The starting design is a 78-residue minibinder that rests two helices against its target, a regulatory protein from Gammaproteobacteria (possibly one domain of it).

Target sequence: MNPVEFAVNAVGGQTAAAKICGKSAVAVWKWVQNGRLPRTEYTGKTKYSKLLAEHSNGRFTEKWLLQAANPDKELV

Starting binder sequence: SDSIRREARDIARAAEQLIASLGDGYTEEEVEKLLRETVRDVVEDMRDDGDSPEDVREMARLLEAKFRRYMERLRRQR

Co-folded model of the target and the binder:
């Protein structure tokens, strides 16, 4: 299970995550498929990781998700 | 290209499955809005990732065509 899939499941699934982030459910599906968040999360333009962490009931932090789902990070 | 066509097929399938999972009670207008938002989000994400304008246009064209056909299928089921 990649870190994006974990985060999306923790907040209640793709539709719930989409509502939280103000995105279409299919856009969230694409993040899960890729195992990565958009680069805009790392420039500060968007705050999806913060919103997801706030709705996760403490199951993960914004910092953890940003580090785990970085599009420029090699997955081991 | 084959990879854009393959991805467009997968995206359209995911959107159709999502709409089907919502059950009865959603209007044609609500479905059209969801599909329109899907195309916008995919296109925006591709641009943010640095995909070529040609690939972005091809993706949008393919998705719009697939969603138009899907809407026509839904209308026939009435």
């Amino acid at each position: 299970m990649n870190p994006v899939e974990f985060a999306v499941n923790a907040v209640g699934g793709q539709t719930a995550a989409a509502k939280i982030c103000g995105k279409s459910a299919v856009a969230v599906w694409k993040w899960v498929q890729n195992g990565r968040l958009p680069r805009t999360e790392y420039t500060g333009k968007t705050k999806y990781s913060k919103l997801l962490a706030e709705h996760s009931n403490g199951r993960f932090t914004e910092k953890w998700l940003l580090q785990a789902a970085n599009p420029d990070k090699e997955l081991v | 290209s084959d990879s854009i066509r393959r991805e467009a097929r997968d995206i359209a399938r995911a959107a159709e499955q999502l709409i089907a999972s919502l059950g009865d009670g959603y209007t044609e207008e609500e479905v059209e809005k969801l599909l329109r938002e899907t195309v916008r989000d995919v296109v925006e994400d591709m641009r943010d990732d640095g995909d070529s304008p040609e690939d972005v246009r091809e993706m949008a064209r393919l998705l719009e065509a697939k969603f138009r056909r899907y809407m026509e299928r839904l209308r026939r089921q009435r």

On the binder's first helix, Glu7 forms a salt bridge with target Lys30, while Ile11, Ala14 and Leu18 lie against target Lys30, Trp29 and Ala25, respectively. On the second, Thr38 meets target Val26 and Asp48 meets target Thr40. Binder Asp41 and Asp45 both pair with target Lys23, and Asp41 also hydrogen-bonds to target Ser24 and touches target Ala27.

All structures and outcomes here are computed predictions, with no measured affinities behind them. Each variant is made from, and compared with, the baseline, meaning the best design so far.

Q: What does Ala15Trp/Leu18Ala do in the first helix?

A: The predicted effect is negative. Binder Ala15 grazes target Val26 and Leu18 rests on target Ala25, but the variant cannot be placed with confidence. Crowding by tryptophan or the loss of leucine's packing could be responsible.

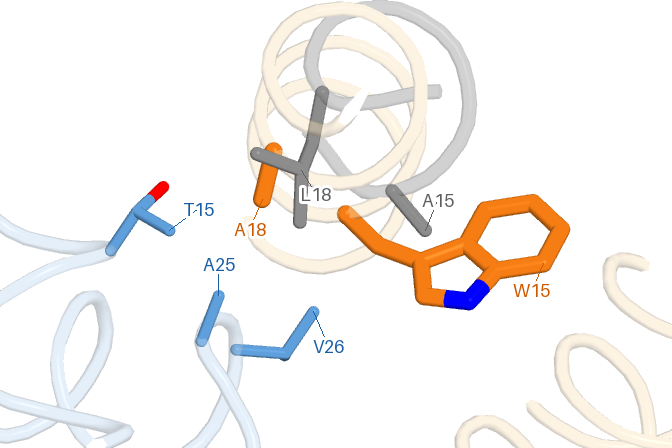
Ala15Trp and Leu18Ala near target Thr15, Ala25 and Val26, with old side chains in gray, new ones in orange and target residues in blue. The close-ups each come from a single predicted structure, whose polar contacts are dashed; the text follows the consensus of the predictions, so the two can differ.

Q: How does Asp10Gly/Ala14Gln/Asp41Ser fare?

A: It has a negative predicted effect, and no reliable binding arrangement emerges. In the baseline, binder Asp10 and Ala14 sit by target Trp29. Serine cannot reproduce Asp41's salt bridge to target Lys23, and glycine tends to loosen helices, so several causes are plausible.

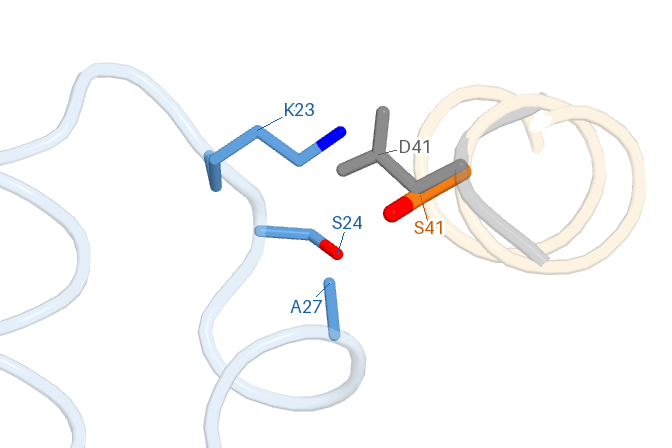
Asp41Ser beside target Lys23, Ser24 and Ala27, with the variant laid onto the earlier design's pose.

Q: What happens with Glu37Lys, a charge reversal in the second helix?

A: The predicted effect is strongly positive. Where glutamate only brushes target Ser24, lysine hydrogen-bonds to the backbone of target Gly22 and lies along Lys23 and Ser24 of the same loop. Its long chain and terminal amine probably suit a loop that offers a backbone carbonyl. Binder Asp45 also gains a hydrogen bond to target Trp31. This variant becomes the baseline.

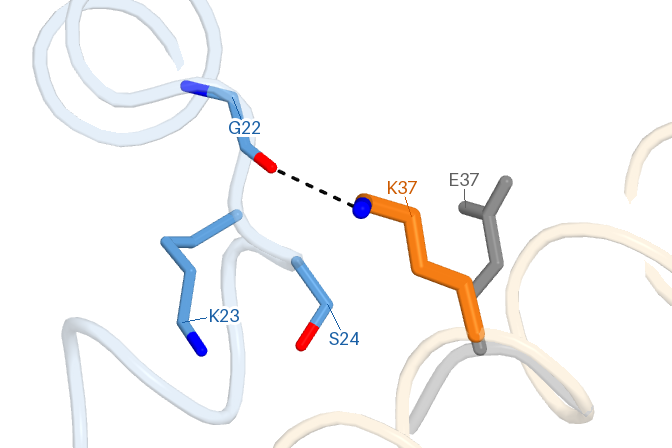
Glu37Lys with target Gly22, Lys23 and Ser24.

Q: What comes of Asp10Gln/Gln17Arg/Asp24Asn?

A: A large negative effect is predicted. Binder Asp10 lies against target Trp29 in this baseline, whereas glutamine hardly reaches it. Position 17 in the first helix and position 24 in the binder's loop have no lasting target contact before or after. The reduced packing may matter, as may the shift toward positive charge.

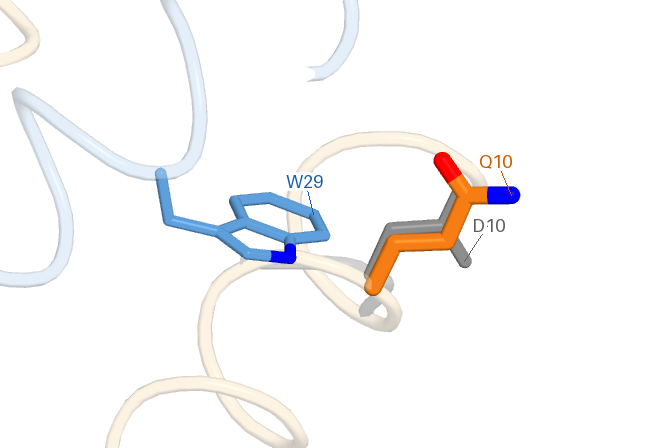
Asp10Gln next to target Trp29.

Q: And Glu7Arg, a charge reversal in the first helix?

A: Its predicted effect is strongly negative. The baseline's salt bridge from Glu7 to target Lys30 is no longer possible, and the binder's placement becomes uncertain. A likely reason is that arginine turns attraction to that lysine into repulsion.

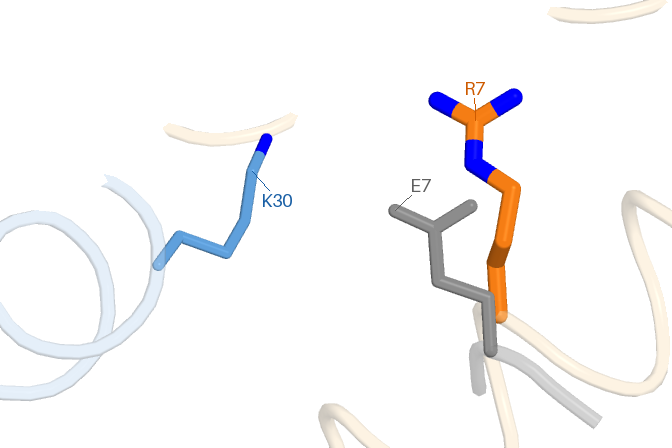
Glu7Arg next to target Lys30.

Q: Does Ile11Leu make a difference?

A: Yes, the predicted effect is negative. Isoleucine in the first helix contacts target Trp29, and leucine spreads across target Val26, Trp29 and Lys30. Meanwhile, binder Asp41 loses a hydrogen bond to target Ser24 and its contact with target Ala27. Broader packing on one helix may come at the other's expense in this background.

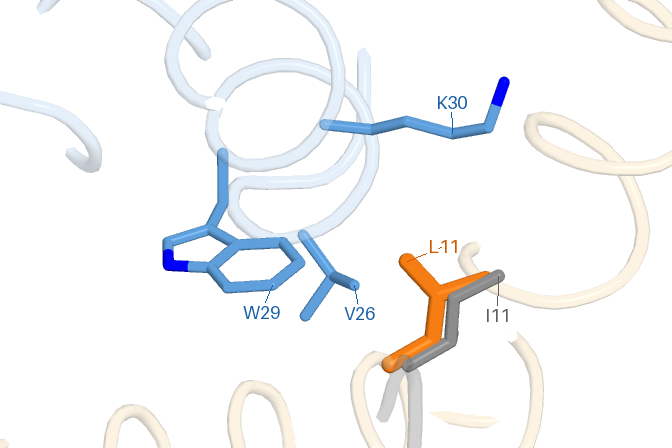
Ile11Leu among target Val26, Trp29 and Lys30.

Q: What about Arg13Ala/Leu34Met, one substitution in each of the two helices?

A: The pair has a large negative predicted effect. Neither position holds a steady contact with the target before or after, so the contacts do not explain the result.

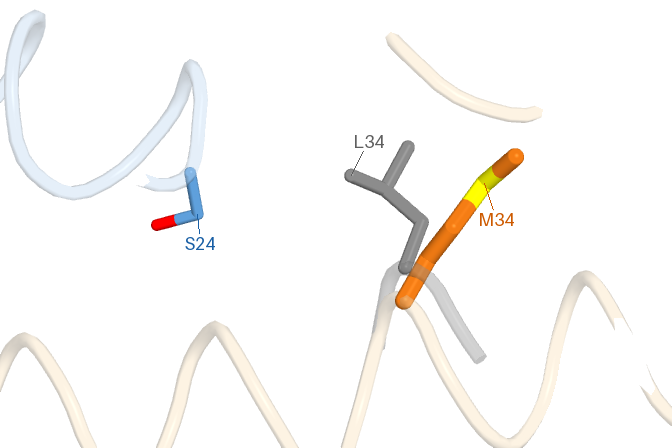
Leu34Met shown with target Ser24.

Q: How does Ala14Ser/Leu34Tyr compare with the baseline?

A: The prediction is strongly negative, with no dependable model of the complex. Binder Ala14 normally sits against target Trp29, and polar serine may suit that ring less well. Leu34 has no steady target contact, but a bulky tyrosine there could also contribute.

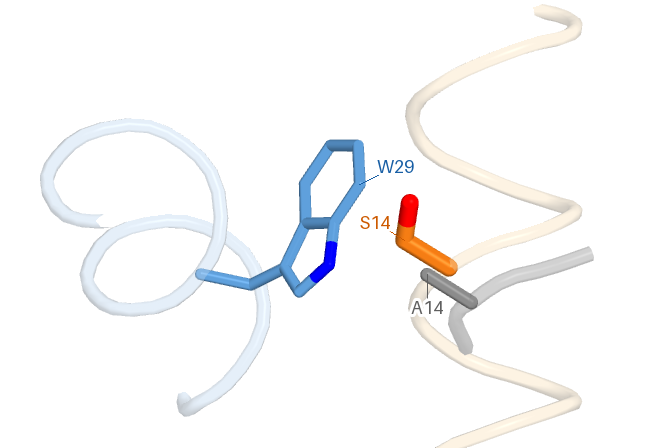
Ala14Ser beside target Trp29.

Q: What follows from Leu18Phe/Lys37Met/Asp48Ser?

A: The predicted effect is negative and large. The original residues touch target Ala25, the Gly22 to Ser24 loop and Thr40, respectively, and how the variant sits is unclear. Methionine lacks the amine for lysine's hydrogen bond to target Gly22, though that is only one possible cause.

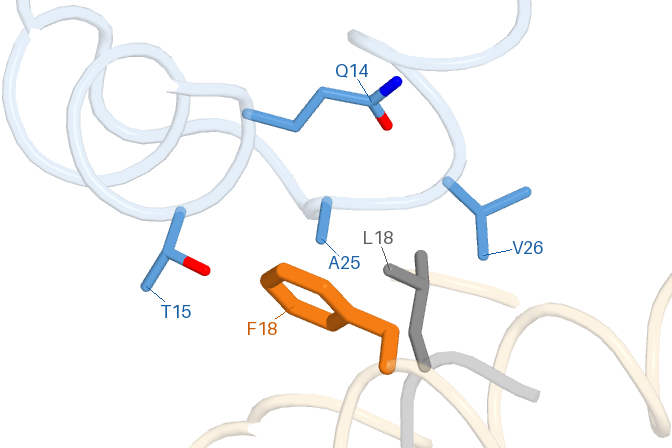
Leu18Phe with target Gln14, Thr15, Ala25 and Val26.

Q: Where does Ala15Val/Glu44Arg/Asp49Asn lead?

A: To a strongly negative predicted effect and an unsettled binding position. In the baseline, Ala15 skims target Val26, while Glu44 and Asp49 on the second helix form salt bridges with target Lys23 and Arg36. Removing both acids and adding arginine probably spoils the match to this basic surface.

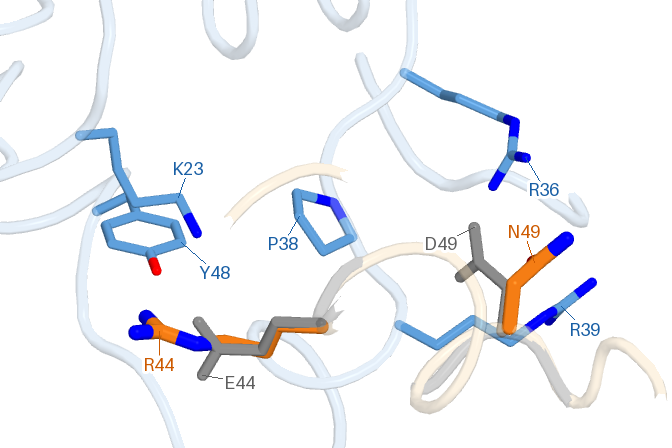
Glu44Arg and Asp49Asn, overlaid on the earlier design's pose, with target Lys23, Arg36, Pro38, Arg39 and Tyr48.

Q: What is the result of Leu18Pro/Thr38Ser/Glu44Arg?

A: A large negative effect is predicted, and the variant finds no convincing fit. Proline may distort the first helix where Leu18 meets target Ala25. Serine offers target Val26 less surface than threonine does, and arginine cannot keep Glu44's salt bridge to target Lys23. Their shares cannot be separated.

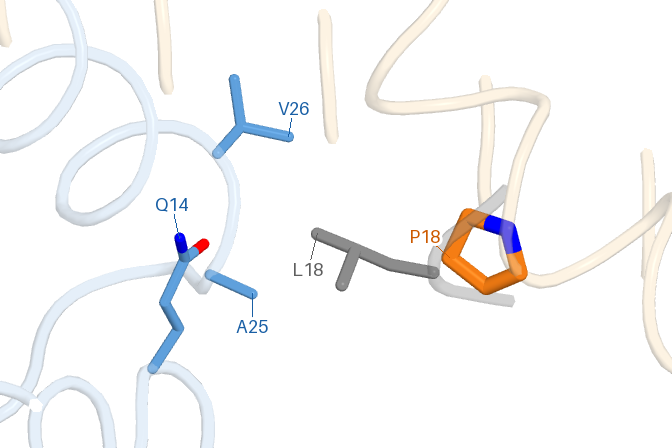
Leu18Pro near target Gln14, Ala25 and Val26.

Q: How does the second helix take Asp41Glu/Glu44His/Asp49Glu?

A: The predicted effect is strongly negative, and the new contacts cannot be assigned reliably. Binder Asp41 engages target Lys23, Ser24 and Ala27, and Asp49 pairs with target Arg36. Glutamate keeps their charge but may be too long, while the mostly neutral histidine is a poor replacement for Glu44 opposite target Lys23.

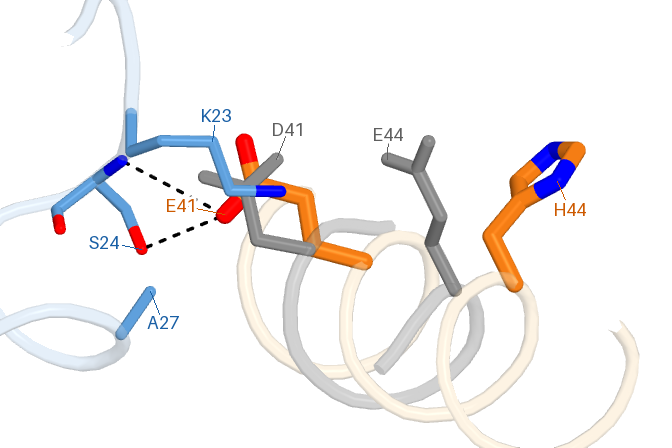
Asp41Glu and Glu44His with target Lys23, Ser24 and Ala27.

Q: What does Asp10Asn/Glu44His do?

A: It gives a large negative predicted effect, leaving the binder's orientation in doubt. Asp10 lies on target Trp29 in the baseline, and Glu44 pairs with target Lys23. Losing two negative charges may weaken attraction to the target's lysines.

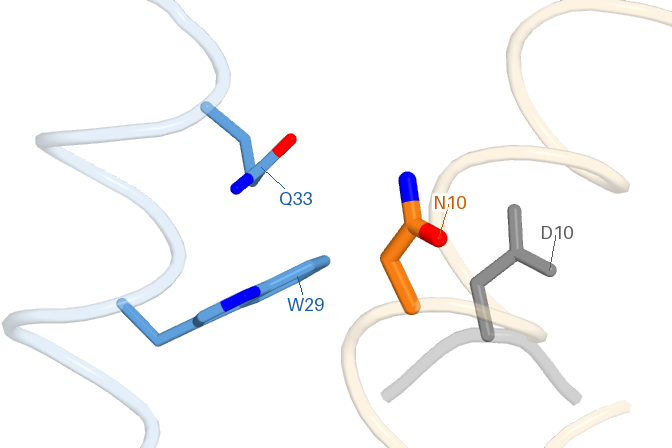
Asp10Asn near target Trp29 and Gln33.

Q: How does Ala14Leu/Ala15Arg/Asp48Pro turn out?

A: Strongly negative in predicted effect, with no trustworthy placement. The two alanines lie by target Trp29 and Val26, where larger side chains may not fit. Proline could also disturb the second helix where Asp48 meets target Thr40.

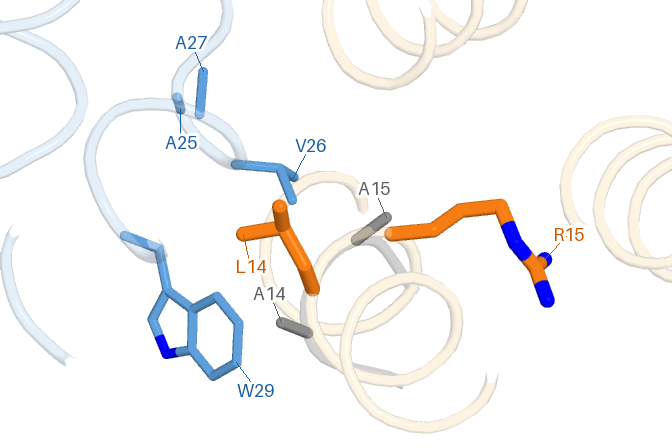
Ala14Leu and Ala15Arg, superimposed on the earlier design's pose, with target Ala25, Val26, Ala27 and Trp29.

Q: What about Leu18Val alone?

A: The predicted effect is strongly negative. Both side chains rest against target Ala25, so the contacts give no explanation. Valine's shorter reach or lower preference for helices might be the cause.

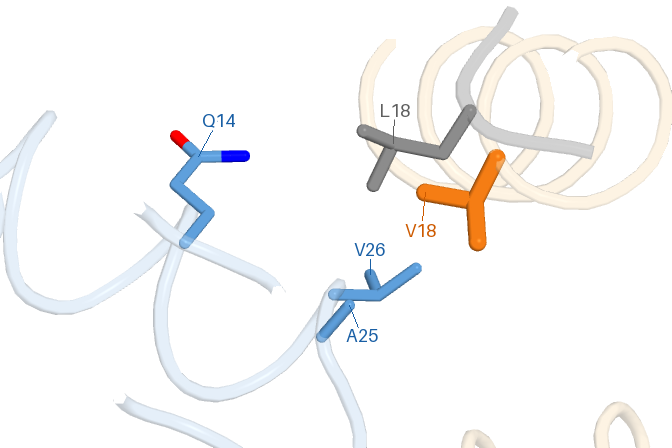
Leu18Val beside target Gln14, Ala25 and Val26.

Q: What happens with Leu18His/Val42Ile/Asp45Glu?

A: A large positive effect is predicted. His18 keeps the contact with target Ala25, and Ile42 lightly touches target Lys30 where valine had no steady partner. Glu45 retains the hydrogen bond to target Trp31, gives up the salt bridge to target Lys23 and settles against target Pro38. Its extra length may suit that site, but no substitution can be credited alone. All three join Lys37 in the baseline.

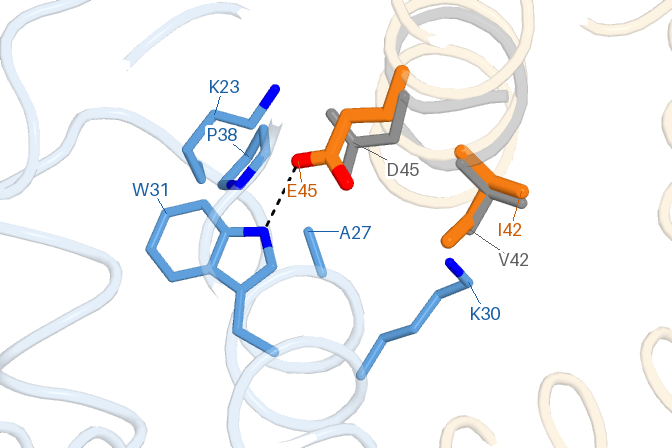
Asp45Glu and Val42Ile with target Lys23, Ala27, Lys30, Trp31 and Pro38.

Q: How does Ile11Leu/Leu34Ile fare on this baseline?

A: The predicted effect is positive, and both substitutions are kept. Ile11 only grazes target Val26 and Trp29 here, whereas leucine packs against both and against target Lys30. Position 34 still has no steady target contact. Binder Asp41 again loses its contact with target Ala27, but now keeps its hydrogen bonding to target Ser24. That may explain the contrast with Ile11Leu alone, although either Ile34 or the changed background could be responsible.

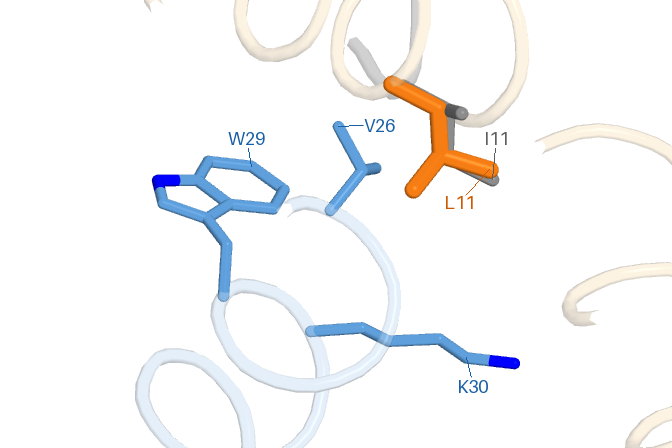
Ile11Leu with target Val26, Trp29 and Lys30.

The best design overall carries Ile11Leu/Leu18His/Leu34Ile/Glu37Lys/Val42Ile/Asp45Glu. Relative to the start, the predicted effect is strongly positive, and the interface is modelled with confidence.

Final binder sequence: SDSIRREARDLARAAEQHIASLGDGYTEEEVEKILRKTVRDIVEEMRDDGDSPEDVREMARLLEAKFRRYMERLRRQR

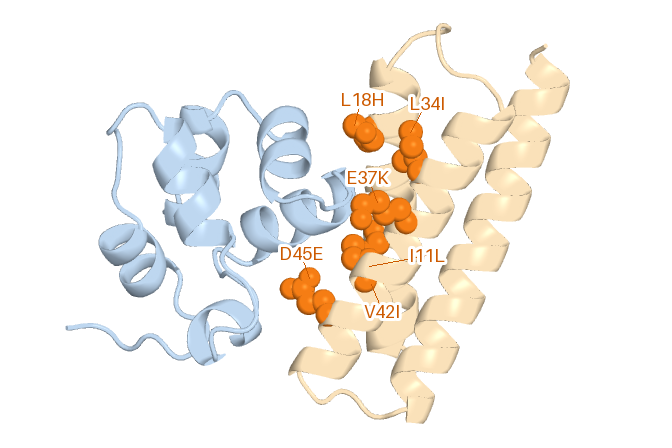
The whole final complex, with the target in pale blue, the binder in pale orange and side chains that differ from the start as orange spheres.

On the binder's first helix, the predictions favor an acid at position 7 facing target Lys30 and a small alanine at 14 against target Trp29. Leucine at 11 covers target Val26, Trp29 and Lys30, but is favored only alongside the other retained substitutions. Leucine or, in the combination tried, histidine serves at 18 against target Ala25.

On the second helix, the clearest preference is lysine at 37, reaching the backbone of target Gly22. The favored design also keeps Thr38 on target Val26 and Asp41 at target Lys23 and Ser24, with Glu45 meeting target Trp31 and Pro38, and Asp48 meeting target Thr40 and Lys45.

The predictions argue directly against arginine at binder position 7 and valine at 18. Less directly, from combined substitutions, they discourage prolines in the helices, bulky residues at 14 and 15, and removal of the acids at 10, 41, 44, 48 and 49.